A nanobody against a response regulatory domain

A leucine near the end of a helix, flanked by acidic side chains and adjoining a nonpolar patch, marked the binding site on a response regulatory domain-containing protein from Nitrososphaerota. A series of nanobody variants was ranked against this target. Every structure and outcome described here was computed, and none was measured.

Target sequence: MGKTVLVVEDDLDLIGIYREILELYDFDVKTAVNGKEGVEKFIECKPSLVIMDGDMPILDGYQAFKQIKETDKDANVVIVTGFSEFEPKNVEAIKQGLIKVISKPLGVDELIALAKKYSEISV

Starting nanobody: QLQLVESGGGLVQAGGSMRLSCAASGSTFTNFMGWHRQAPGKQRELVAAIMGDRTRYDDSVKGRFTISRDNTKNTVYLQMNSLKVEDTAVYYCARLRQDRTYYYYWGQGTQVTVSS

In silico complex, binder last:
């Protein structure tokens, strides 16, 4: 039950909402407010799933995804964006091993389903 | 139009009880609902949340507060027992709105003051 989900989101209200939903379903949640912190938290806590906002200042979610994959090729990363999943950067990220691109909003049922799916991954 | 109508706040003696209510109108809310509070000089914090038959409480209120809902009235409640002075805060009803993105829709807040 203590599988860790990392939420990387610069909107403090939205990050709180993700955390509250996931904690209601008994996930362990770590949070980061930018891509740089996201990479640091990934290395620190080795989460089973990363929910990454694609549209962040400083280090955006795609740059953070690349750095995470350099650290752990098997990292499970999902990017959530306000743009179409068919944008070239989204297509390229999928080729680079991103699990999924989700156009906002990420629905509550889908958030929980993703967290459950990757928390139950056995070796 | 979205409307959240909060009621039930006021002054209460420590050890007392109080019940807050929040009725909502509108069809775009998810069934994720909660109560937050903001004490003077503090950040707003989650007190309790409910979705379906799942509930979660902040550790500081666990065992003393109970969140519940009445779907026929589209209303969420917070029953507060064994109130302490540190429970003094403005309490906000929060409903998760699902439109283009997720955000909380907040009530205006109701003051709860616990006197010693």
């Amino acid at each position: 039950m203590g599988k860790t989900v990392l939420v990387v989101e610069d909107d403090l209200d939205l990050i709180g909402i993700y955390r509250e939903i996931l904690e209601l379903y008994d996930f362990d949640v770590k949070t980061a407010v930018n891509g740089k912190e996201g990479v640091e938290k990934f290395i620190e806590c080795k989460p089973s799933l990363v929910i990454m906002d694609g549209d962040m200042p400083i280090l955006d979610g795609y740059q953070a995804f690349k750095q995470i994959k350099e650290t752990d090729k098997d990292a499970n990363v999902v990017i959530v964006t306000g743009f179409s999943e068919f944008e070239p950067k989204n297509v390229e990220a999928i080729k680079q091993g991103l699990i999924k691109v989700i156009s906002k909003p990420l629905g509550v049922d889908e958030l929980i389903a993703l967290a459950k799916k990757y928390s139950e991954i056995s070796v | 139009q979205l409307q959240l109508v909060e009621s039930g706040g006021g002054l209460v003696q420590a050890g007392g009880s109080m019940r807050l209510s929040c009725a909502a109108s509108g069809s775009t809310f998810t069934n994720f609902m909660g109560w937050h509070r903001q004490a003077p000089g503090k950040q707003r914090e989650l007190v309790a949340a409910i979705m379906g038959d799942r509930t979660r409480y902040d550790d500081s209120v666990k065992g003393r507060f109970t969140i519940s809902r009445d779907n026929t009235k589209n209303t969420v409640y917070l029953q507060m027992n064994s109130l302490k002075v540190e429970d003094t805060a403005v309490y906000y009803c929060a409903r998760l709105r699902q439109d283009r993105t997720y955000y909380y829709y907040w009530g205006q807040g109701t003051q709860v003051t616990v006197s010693s």

Numbering ran sequentially along each chain, without an antibody scheme. Each variant was made from, and compared with, the best design so far, called the baseline.

The first variant changed arginine 54 to valine in CDR2. The arginine had rested against target Leu24 and Tyr25, hydrogen-bonded to the Leu24 backbone and formed a salt bridge with Asp26. Predicted binding was reduced. The complex could not be modelled reliably, but valine presumably lacked the reach and charge to replace those links.

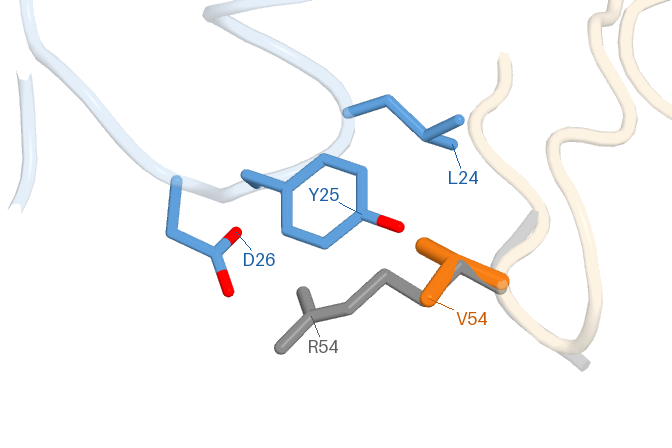
Arginine 54 (gray) to valine (orange), overlaid on the baseline pose, with target Leu24, Tyr25 and Asp26 in blue. Throughout, dashed lines are the polar contacts of just the one model drawn; the text goes by what most predictions agree on, which may be fewer bonds.

Methionine 51 to histidine, in CDR2, was combined with tyrosine 103 to phenylalanine, in CDR3. Met51 had touched target Leu24 and Val108, while Tyr103 grazed Ile17. The variant ranked better and became the baseline. His51 kept the methionine's contacts and added packing and a hydrogen bond to target Tyr25, whereas Phe103 remained peripheral. The new bond was a plausible cause, although the two changes were not separated.

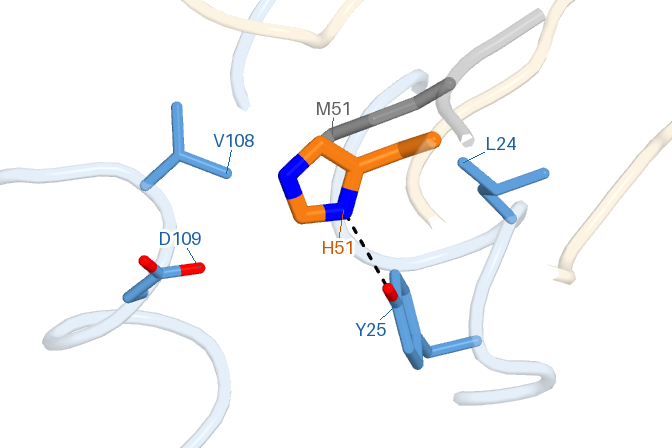
Methionine 51 to histidine, with target Leu24, Tyr25, Val108 and Asp109.

Arginine 100 to lysine altered a CDR3 residue that brushed target Lys104 and Pro105. Predicted binding was essentially unchanged, and arginine was retained. Lysine made the same glancing contacts, consistent with an exchange of similar side chains at the rim.

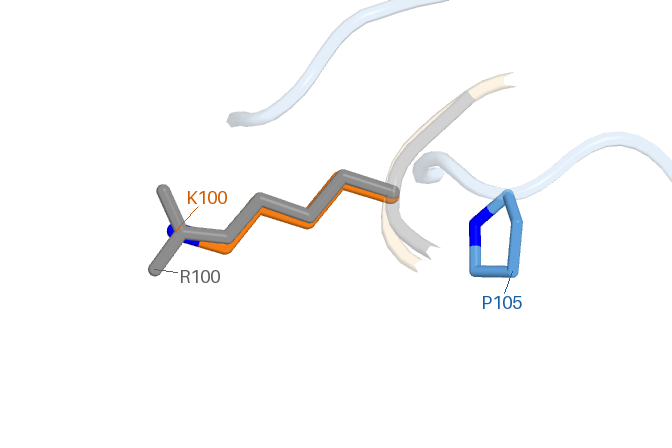
Arginine 100 to lysine, with target Pro105.

Leucine 96 to alanine involved a CDR3 side chain lying against target Ile17 and Ile21. The change was computed to be strongly unfavorable. Alanine scarcely reached Ile17, and binder Tyr102 lost its contacts with target Ile21 and Gly107. Leucine probably both filled space over the helix and supported the rest of its loop.

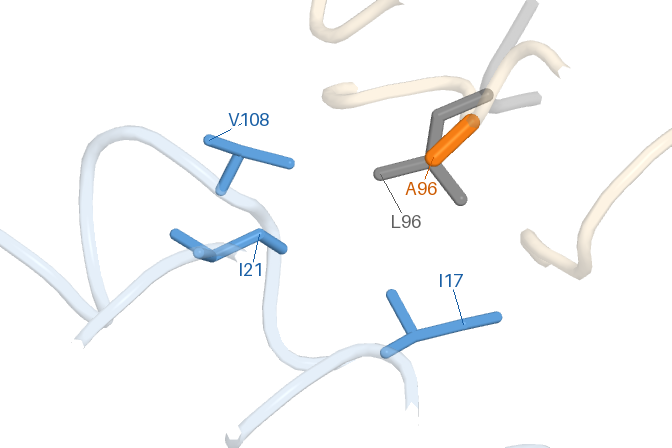
Leucine 96 to alanine, with target Ile17, Ile21 and Val108.

Also in CDR3, tyrosine 104 was changed to lysine. The tyrosine had covered target Ile17 and Glu20 and hydrogen-bonded to the glutamate. This variant ranked worse. Lysine formed a salt bridge with Glu20 but gave up the packing, and binder Leu46 and Tyr102 also lost contacts. A charge pair apparently did not compensate for the ring.

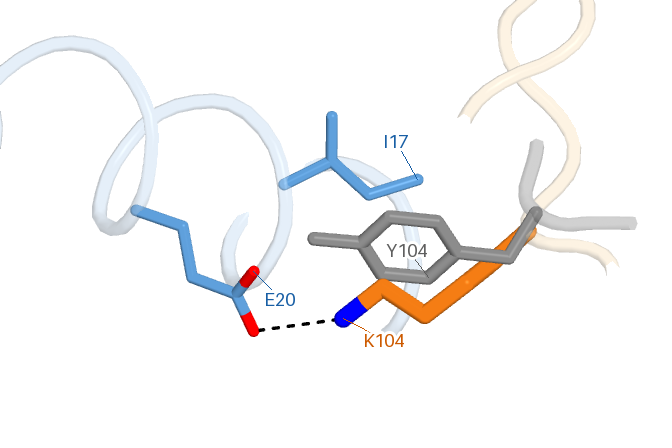
Tyrosine 104 to lysine, with target Ile17 and Glu20.

Arginine 56 to threonine replaced a CDR2 residue that lay against target Glu23 and Leu24, hydrogen-bonded to the Glu23 backbone and paired with Asp26. Predicted binding was greatly reduced, and no dependable pose emerged. Threonine was probably too short to span these partners, and it offered the aspartate no countercharge.

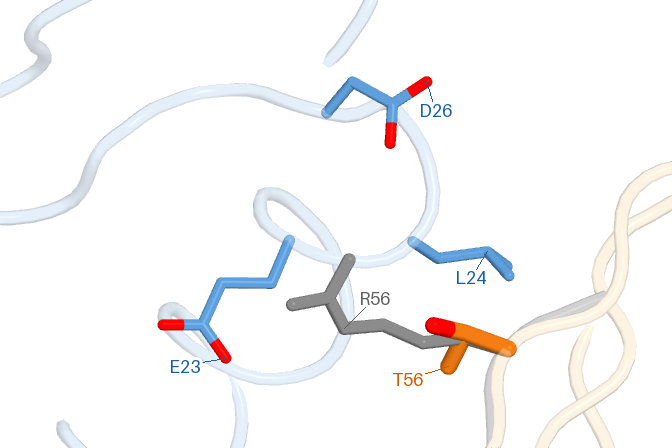
Arginine 56 to threonine, overlaid on the baseline pose, with target Glu23, Leu24 and Asp26.

In CDR1, phenylalanine 32 was changed to leucine. The ring had contacted target Glu20, Ile21 and Leu24. The variant was expected to be a weaker binder. Leucine reached only Ile21, which suggested that covering this stretch of helix took breadth as well as nonpolar character.

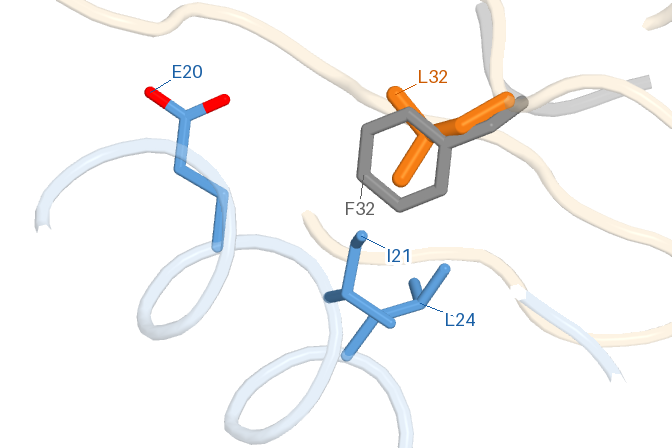
Phenylalanine 32 to leucine, with target Glu20, Ile21 and Leu24.

Glutamine 98 to valine altered a CDR3 residue resting on target Pro105. The calculation favored the change, and it was carried forward. Valine stayed on the proline, while binder Thr101 gained contact with target Leu14 and binder Tyr102 lost packing on Gly107 and its links to Val108. A compact nonpolar group may have suited the proline ring better, though the shift in neighboring contacts could also have contributed.

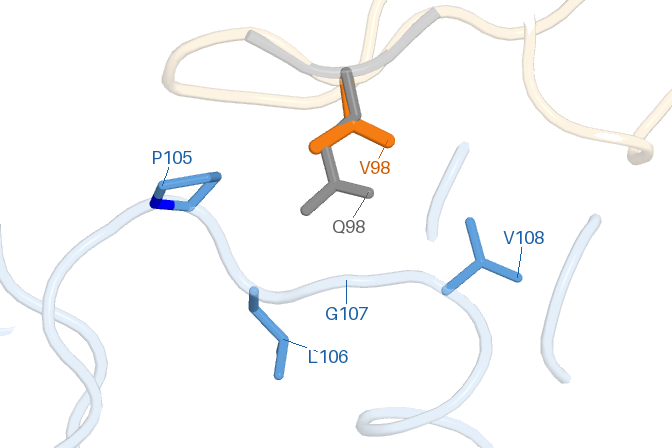
Glutamine 98 to valine, with target Pro105, Leu106, Gly107 and Val108.

Methionine 33 to alanine concerned a CDR1 residue with no persistent target contact. Predicted binding improved, and this variant became the baseline. Alanine likewise made no lasting contact, and binder Leu96 lost its packing on target Ile21. The contacts did not explain the gain.

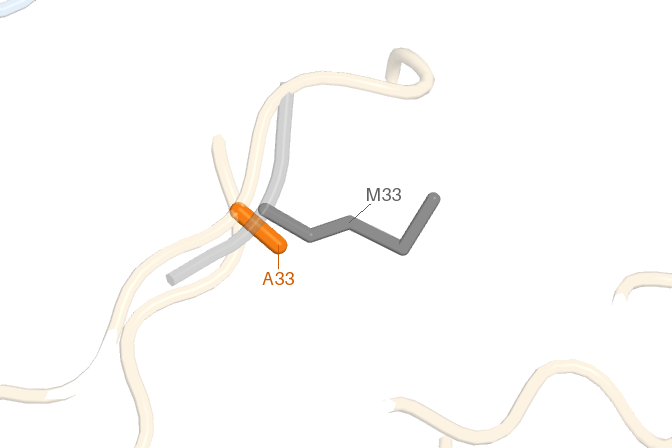
Methionine 33 to alanine, with no target residue near enough to be drawn.

Histidine 51 was then changed to leucine. The histidine had touched target Leu24, Tyr25 and Val108 and hydrogen-bonded to Tyr25. The variant ranked far worse. Leucine touched the same residues without the hydrogen bond; elsewhere, binder Thr101 left target Leu14 and binder Arg56 gained a salt bridge to Glu23. Since the local packing survived, the polar link to Tyr25 seemed the likeliest source of histidine's advantage.

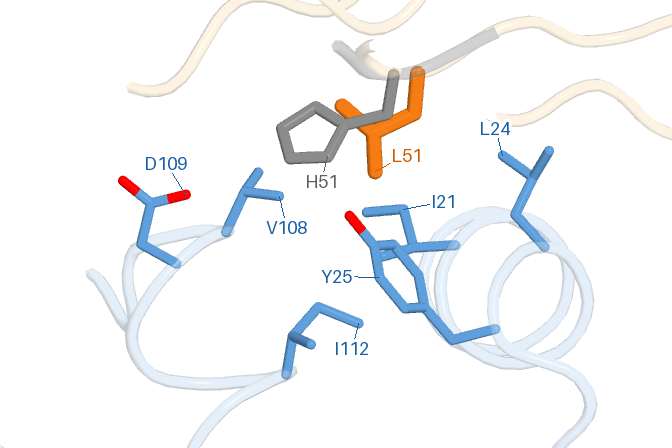
Histidine 51 to leucine, with target residues including Leu24, Tyr25 and Val108.

Arginine 54 to phenylalanine was paired with arginine 56 to tyrosine. Both arginines had engaged target Asp26 and the nearby backbone. The pair was strongly disfavored by the calculation, which gave no trustworthy placement. Aromatic bulk apparently could not replace positive charge and backbone hydrogen bonds, in line with the single changes at these positions.

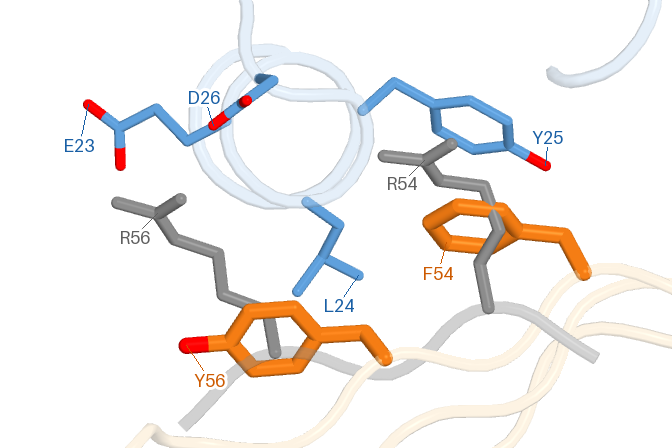
Arginine 54 to phenylalanine and arginine 56 to tyrosine, with target Glu23, Leu24, Tyr25 and Asp26.

Another variant joined phenylalanine 32 to tyrosine with aspartate 99 to phenylalanine. Phe32 had lain across target Glu20, Ile21 and Leu24, while Asp99, in CDR3, skimmed Pro105. Predicted binding was sharply reduced, and the pose was uncertain. Burial of a hydroxyl or crowding in CDR3 could have been responsible, but neither change was tested alone.

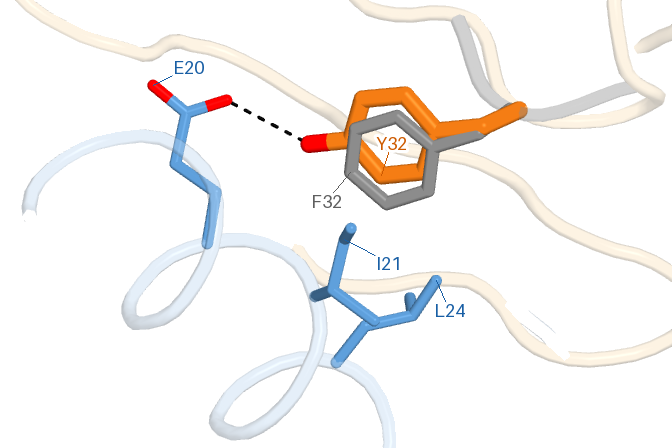
Phenylalanine 32 to tyrosine, with target Glu20, Ile21 and Leu24.

Phenylalanine 32 to methionine came with leucine 96 to phenylalanine. The original residues had shared one target helix, Phe32 at Glu20, Ile21 and Leu24, and Leu96 at Ile17. This variant was expected to be a much weaker binder, and its contacts could not be assigned with confidence. Both replacements were nonpolar, so shape probably mattered at one or both positions.

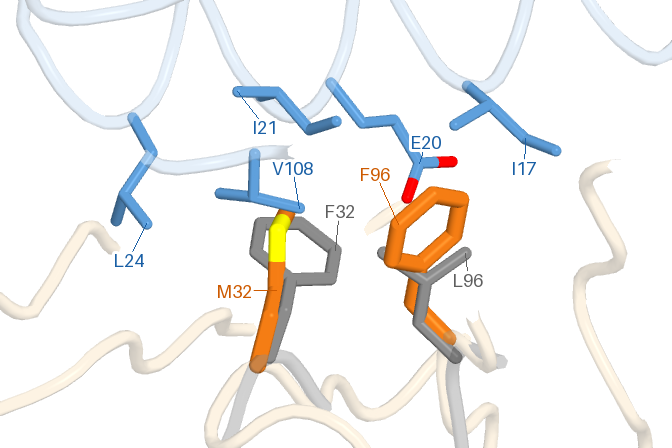
Phenylalanine 32 to methionine and leucine 96 to phenylalanine, with target Ile17, Glu20, Ile21, Leu24 and Val108.

Leucine 96 to lysine was tested with arginine 100 to isoleucine. Leu96 had contacted target Ile17, and Arg100 by now sat near the like charge of target Lys104. The combination was computed to be highly unfavorable and yielded no reliable pose. A charge on the nonpolar helix face plausibly cost more than any relief of repulsion returned, although the effects were not isolated.

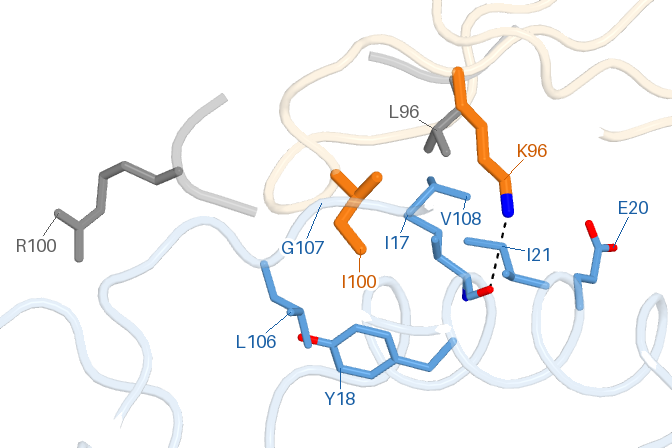
Leucine 96 to lysine and arginine 100 to isoleucine, with target residues including Ile17, Tyr18, Ile21 and Leu106.

Tyrosine 102 to methionine replaced a CDR3 ring lodged among target Leu14, Ile17, Tyr18, Ile21, Leu106 and Leu111, in a residue that also hydrogen-bonded to the backbone of Leu106 and Gly107. The variant ranked about level with the baseline, and tyrosine stayed. Methionine kept the packing on Leu14, Ile17, Tyr18 and Ile21 but lost the rest, and binder Thr101 no longer touched Leu14. Filling the nonpolar space thus appeared to matter more than the hydrogen bonds.

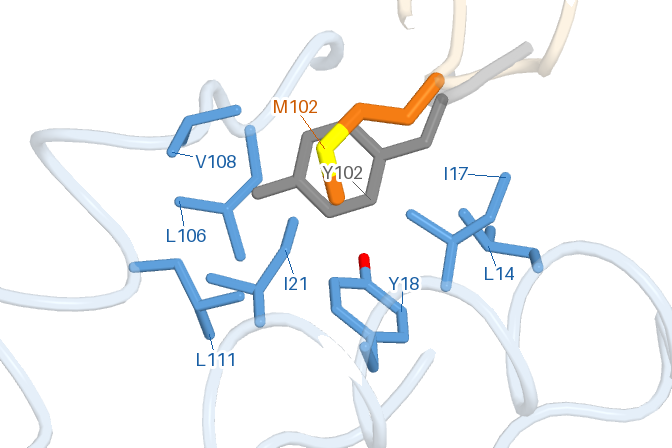
Tyrosine 102 to methionine, with target residues including Leu14, Ile17, Tyr18 and Ile21.

Arginine 100 to threonine accompanied tyrosine 104 to leucine. Arg100 had been near target Lys104, while binder Tyr104 covered Ile17 and Glu20 and hydrogen-bonded to the latter. The variant ranked far worse. Threonine only brushed target Lys104 and Pro105, leucine kept Ile17 alone, and binder Thr101 lost Leu14. Losing Glu20 was a likely cause, though a cost from threonine could not be excluded.

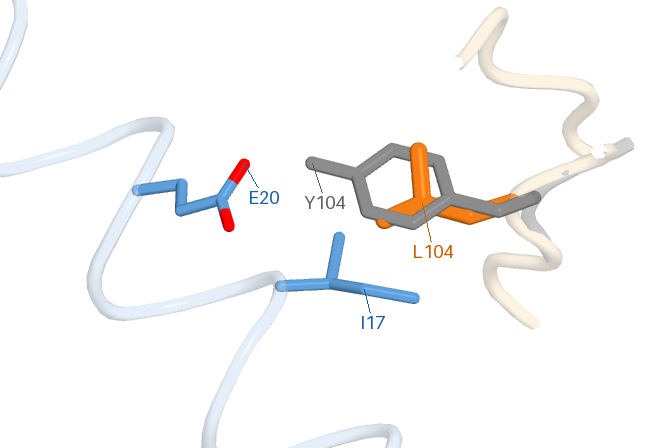
Tyrosine 104 to leucine, with target Ile17 and Glu20.

The best design carried methionine 33 to alanine, methionine 51 to histidine, glutamine 98 to valine and tyrosine 103 to phenylalanine. It ranked far better than the start, and its interface was modelled with moderate confidence.

Final nanobody: QLQLVESGGGLVQAGGSMRLSCAASGSTFTNFAGWHRQAPGKQRELVAAIHGDRTRYDDSVKGRFTISRDNTKNTVYLQMNSLKVEDTAVYYCARLRVDRTYFYYWGQGTQVTVSS

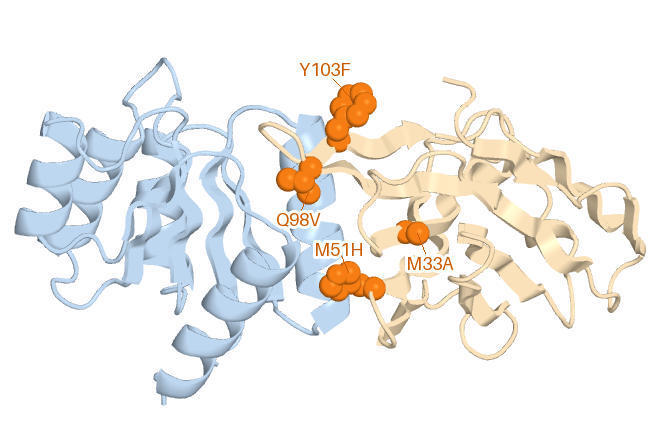
The final complex, with the target pale blue, the binder pale orange and side chains differing from the start as orange spheres.

Overall, the predictions favored a binder that covered the target's nonpolar helix face and satisfied the polar groups around it. They preferred arginines at binder positions 54 and 56 for target Asp26 and the adjacent backbone, a hydrogen-bonding histidine at 51 for Tyr25, and a tyrosine at 104 that both covered Ile17 and bonded to Glu20. For packing, they favored binder Phe32 and Leu96 on the helix, Val98 against target Pro105, and a large, mostly nonpolar residue at 102, where tyrosine and methionine served about equally. Position 100 accepted arginine or lysine, and alanine was preferred to methionine at 33 for no evident reason. The predictions argued against uncharged replacements for the CDR2 arginines, leucine at 51, loss of the tyrosine at 104, and altered size or polarity at 32 and 96.